Q: What surface of the target, a beta-lactamase from Hydrogenimonas, does this 72-residue minibinder cover?

Target sequence: MEEKQYTLDEAIELYENEKYEESLKALKQHKKNAEAQYYLGMIYYEGFGVEKDIETAKYWFKRASRQGSLDGEYMLLCCEGNTTSCCKA

Starting binder sequence: QSPFEFLAKQRHYLAKNYNLSEEEAEIAYSFGRANLQYVREQLGKLSSEEIKEELRRRFDAFLAELERVRAQ

A: Its first two helices cover a mostly helical patch, where target L70, Y74, M75, L77 and C78 offer nonpolar surface among the acidic E16, E46, D71 and E73. All structures and binding outcomes here are computed, not measured. Each variant is compared with the parent sequence, the best design up to that point.

Q: What does L36->T do in the binder's second helix?

A: It is expected to hurt badly. L36 rests against target E73 and Y74, and with threonine no reliable bound arrangement emerges. The shorter, more polar side chain probably covers that surface poorly.

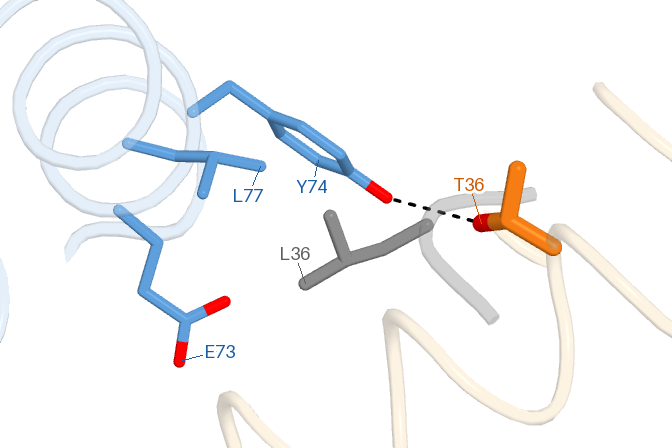
L36->T beside target E73, Y74 and L77, with the old side chain gray, the new one orange and target residues blue. Only one of the repeated predictions is pictured each time, with dashes for its possible hydrogen bonds; the description keeps to bonds found in a majority of the models.

Q: And R33->Y together with L36->A?

A: This variant is predicted to bind far more weakly. R33, also in helix 2, lies against target L70 and forms a salt bridge with E73. Tyrosine lacks the charge and alanine lacks leucine's bulk, so either could explain why the binder finds no convincing position.

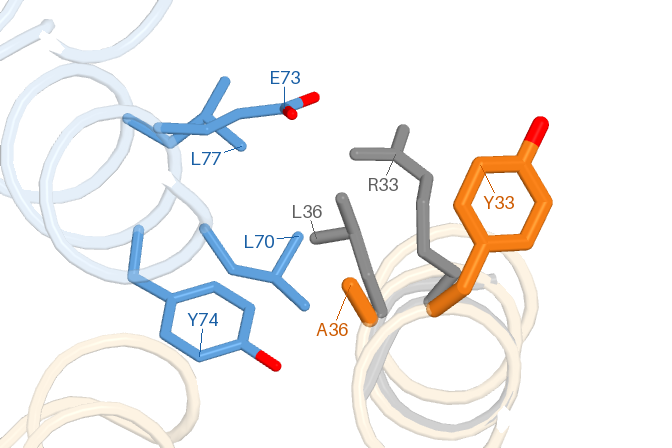
R33->Y and L36->A overlaid on the parent pose, near target L70, E73, Y74 and L77.

Q: What about L7->F with S48->Y?

A: The pair is expected to hurt greatly, leaving the binder's placement uncertain. In the parent sequence, L7 in helix 1 touches target Y74, while S48 in helix 3 has no lasting contact. This variant alone cannot separate their effects.

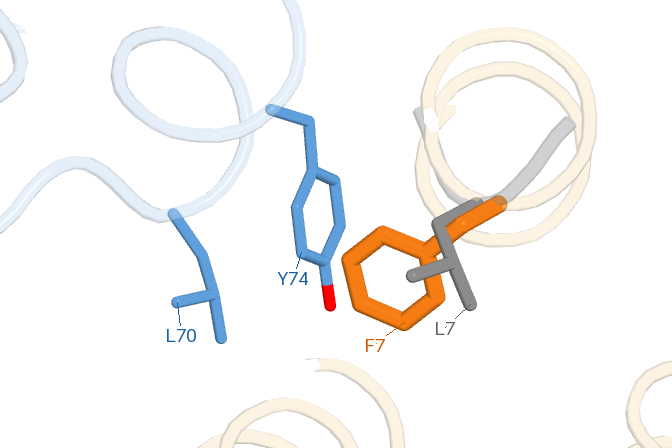
L7->F overlaid on the parent pose, near target L70 and Y74.

Q: How does R33->H fare?

A: Much weaker binding is predicted, without a dependable complex. Histidine is shorter than arginine and mostly neutral, so it probably cannot both cover target L70 and pair with E73.

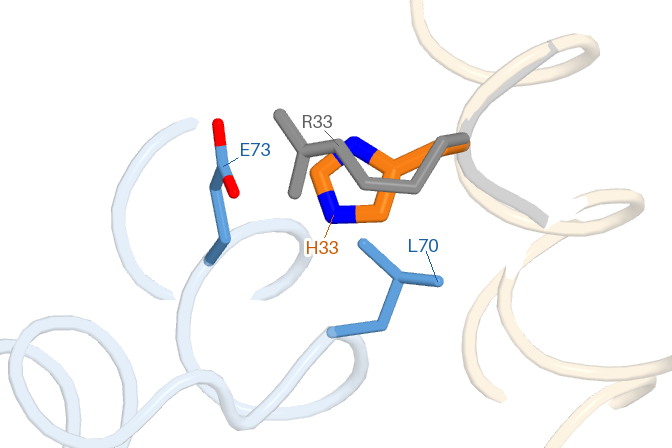
R33->H on the parent pose, beside target L70 and E73.

Q: What happens with L36->I?

A: It is expected to hurt severely, and no clear binding mode remains. Isoleucine matches leucine in size and hydrophobicity but branches nearer the backbone, suggesting that shape matters against target E73 and Y74.

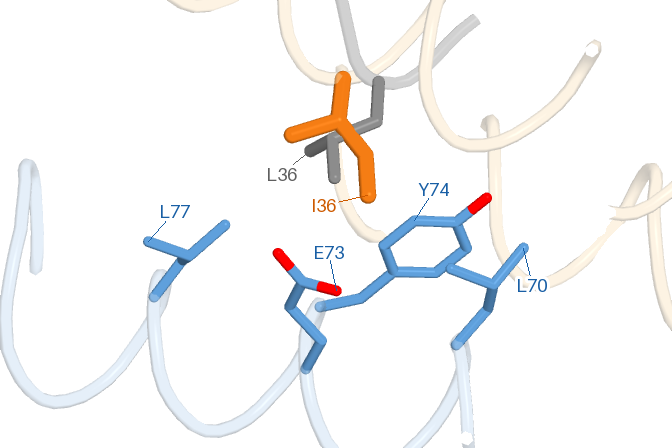
L36->I with target L70, E73, Y74 and L77.

Q: And S48->Y alone?

A: This variant is predicted to bind more tightly and becomes the parent sequence. Where serine has no stable partner, the larger tyrosine just grazes target N82, a thin explanation for the gain. The result points to L7->F as the likely problem in the earlier pair.

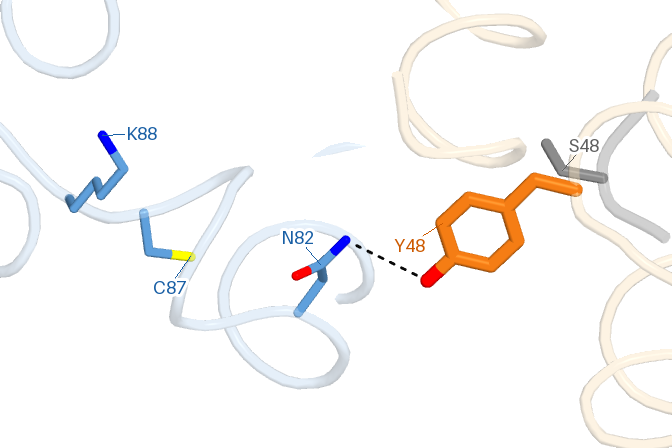
S48->Y with target N82, C87 and K88.

Q: What does F4->L do in helix 1?

A: Binding is predicted to be far weaker. F4 spans target Y74, L77 and C78, whereas the leucine variant cannot be placed reliably. That nonpolar patch may need the broad aromatic ring.

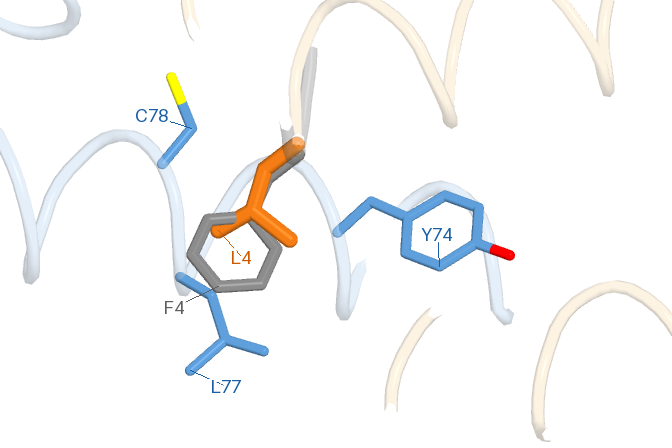
F4->L on the parent pose, beside target Y74, L77 and C78.

Q: How about L7->F with L36->D?

A: Together they are expected to hurt badly, with no credible docking. Both leucines touch target Y74, and L36 also meets E73 and L77. Aspartate would put negative charge beside E73, but L7->F is already suspect, so neither takes sole blame.

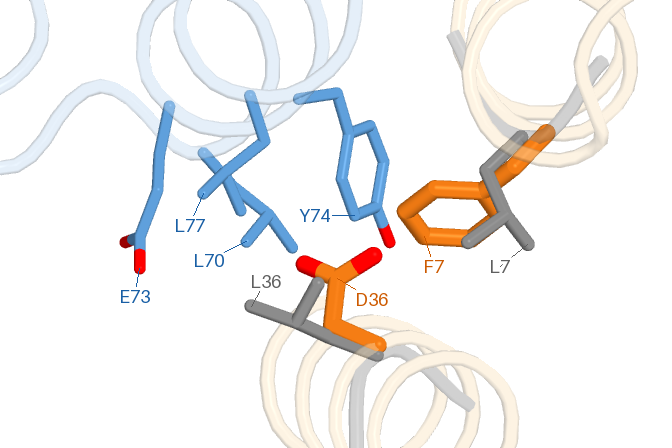
L7->F and L36->D on the parent pose, near target L70, E73, Y74 and L77.

Q: What follows from K16->E on the binder?

A: The variant is predicted to bind much more weakly. Binder K16, in helix 1, forms a salt bridge with target E16. Reversing its charge probably turns attraction into repulsion, and the complex is no longer well defined.

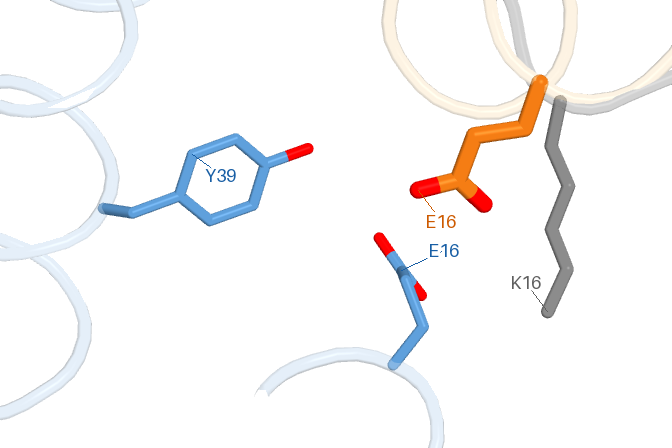
Binder K16->E on the parent pose, near target E16 and Y39.

Q: And S2->G combined with E5->R?

A: This combination is expected to hurt greatly. Binder S2, in a loop, touches target C78, a contact glycine loses. In helix 1, E5 hydrogen-bonds to target Y45 but sits near the like-charged E46. Arginine pairs with E46 and keeps the contact with M75, yet loses Y45, and the binder shifts. The new salt bridge apparently cannot offset the other changes, though neither substitution is isolated.

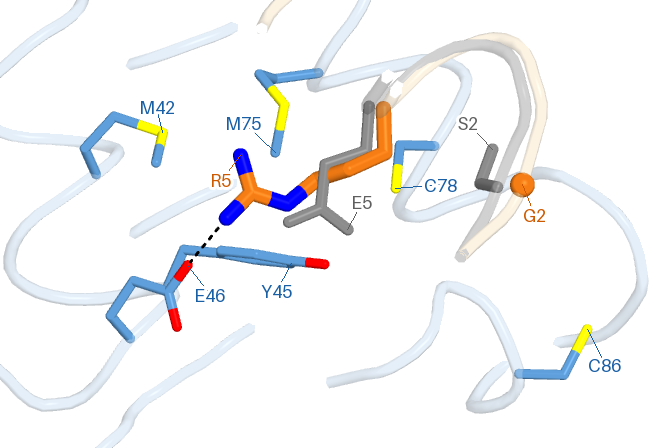
S2->G and E5->R with target M42, Y45, E46, M75, C78 and C86.

Q: What does R40->K do in helix 2?

A: It is expected to help, and joins Y48 in the parent sequence. Arginine only brushes target L77, while lysine keeps the charge and lightly meets both E73 and L77. Such faint contacts do not clearly explain the improvement.

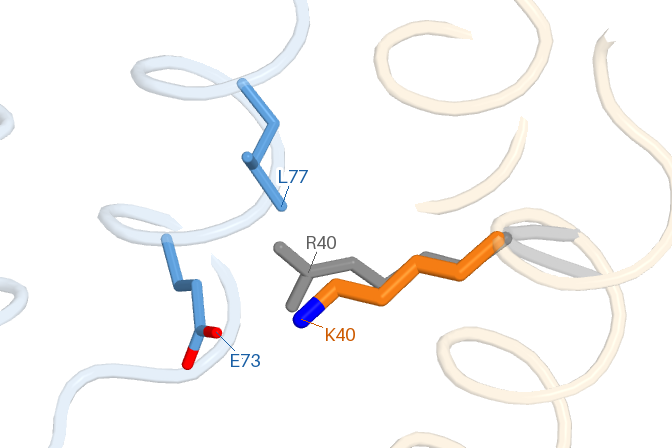
R40->K beside target E73 and L77.

Q: How does L7->Y fare?

A: Far weaker binding is predicted, with no trustworthy placement. As with phenylalanine, an aromatic ring may fit poorly where leucine meets target Y74.

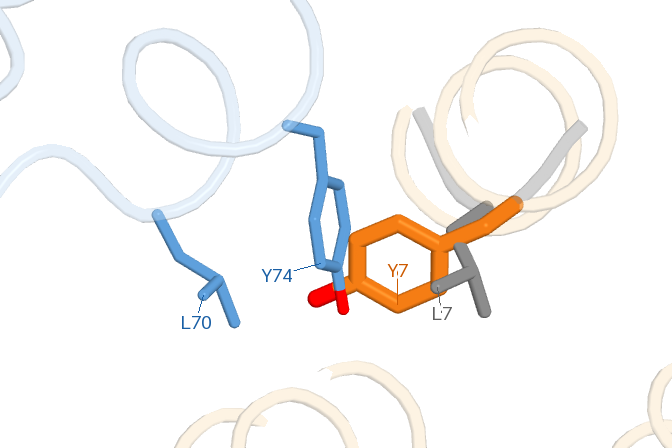
L7->Y on the parent pose, near target L70 and Y74.

Q: What about R11->N in helix 1?

A: This variant is predicted to bind more weakly. R11 lies along target L70, D71 and Y74 and forms a salt bridge with D71. Asparagine still touches D71 and hydrogen-bonds to it, but loses the charge pairing and the other two contacts, which plausibly accounts for the decline.

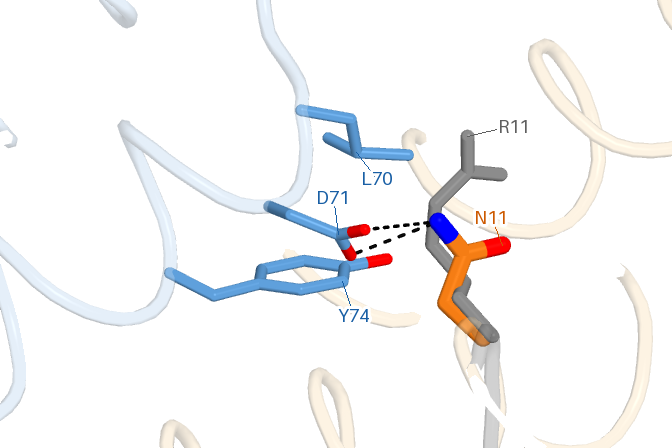
R11->N with target L70, D71 and Y74.

Q: And R11->K?

A: It is expected to hurt severely, leaving the bound position unresolved. Positive charge alone seems insufficient, and arginine's flat, hydrogen-bonding tip may suit target D71 and Y74. The contacts do not explain why lysine fares worse than asparagine.

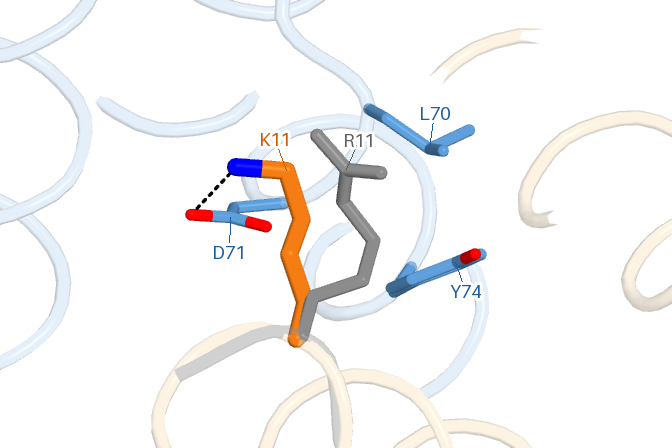
R11->K beside target L70, D71 and Y74.

Q: What happens with L7->A?

A: The binder is predicted to bind much more weakly and has no settled position. Alanine probably falls short of target Y74. Since larger rings also fare poorly, this site appears to favor leucine's size and shape.

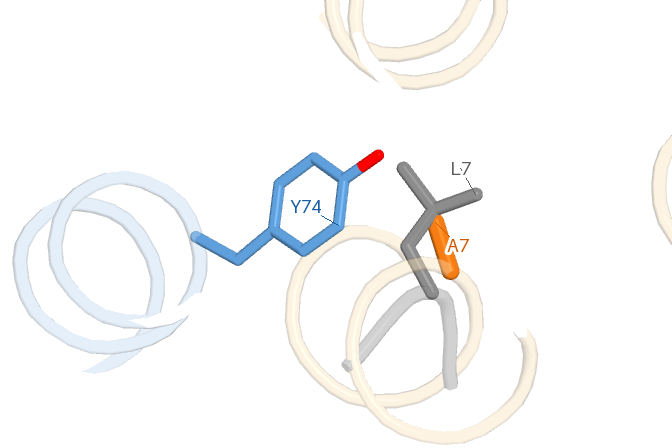
L7->A on the parent pose, beside target Y74.

Q: How about R11->V?

A: Valine is expected to hurt badly, yielding no reliable complex. It cannot form arginine's salt bridge with target D71 and is generally less suited to a helix. All three replacements suggest that arginine's reach and bonding geometry matter together.

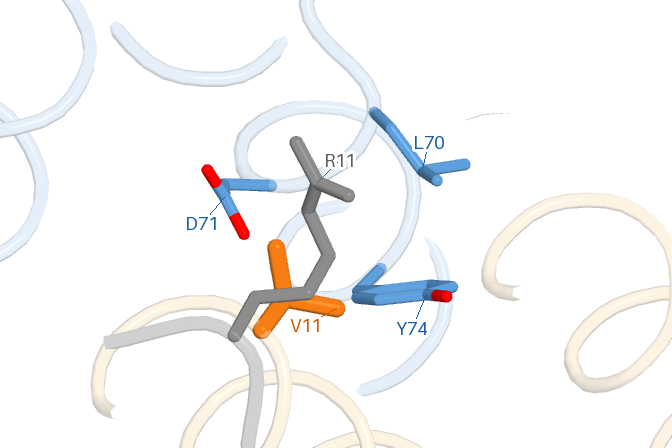
R11->V on the parent pose, near target L70, D71 and Y74.

Q: What do A15->K and D60->R do together?

A: They are expected to help, and both are kept. In helix 1, A15 has no persistent target contact, whereas lysine forms a salt bridge with target D71. Binder position 60, in helix 3, makes no regular contact before or after. The new bridge is a plausible cause, but no variant separates the substitutions.

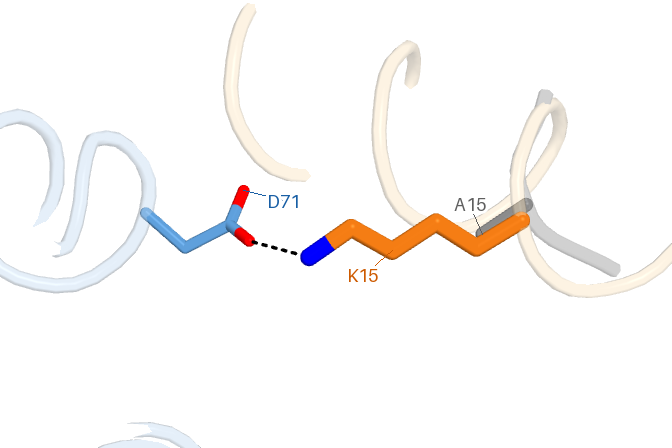
A15->K beside target D71.

Q: Which design comes out best overall?

A: The one carrying S48->Y, R40->K, A15->K and D60->R. It is predicted to bind far more tightly than the start, with a confidently modelled interface in which binder Y48 hydrogen-bonds to target N82.

Its sequence is: QSPFEFLAKQRHYLKKNYNLSEEEAEIAYSFGRANLQYVKEQLGKLSYEEIKEELRRRFRAFLAELERVRAQ

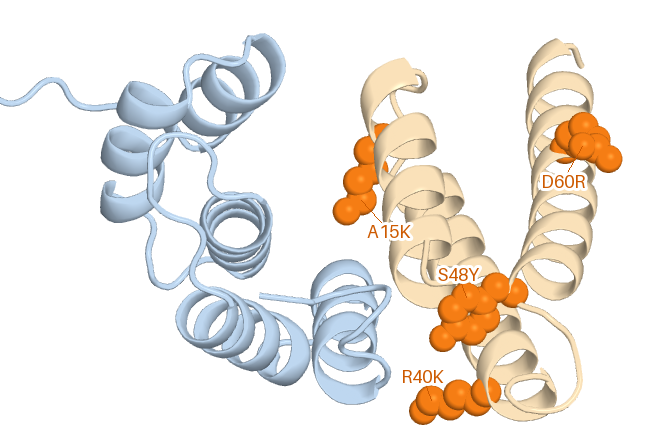
The whole final complex, with the target pale blue, the binder pale orange and side chains that differ from the start as orange spheres.

Q: What does this target want from a binder?

A: The predictions favor a closely fitted nonpolar cluster around target Y74, with an aromatic F4 and leucines at binder positions 7 and 36. Binder A8 and the G32 backbone also meet Y74, while H12 and Y29 hydrogen-bond to target E16 and the G68 backbone respectively, though no variant probes those four.

Around that cluster, they favor positive side chains facing the target's acids: binder R11 and K15 at D71, K16 at E16, and R33 at E73. At the edge, binder Y48 and K40 are preferred.

They argue against resizing or reshaping the nonpolar side chains, replacing R11 or R33, or reversing the charge of K16. Even conservative substitutions can be costly, and an added salt bridge may not pay when other contacts are lost with it.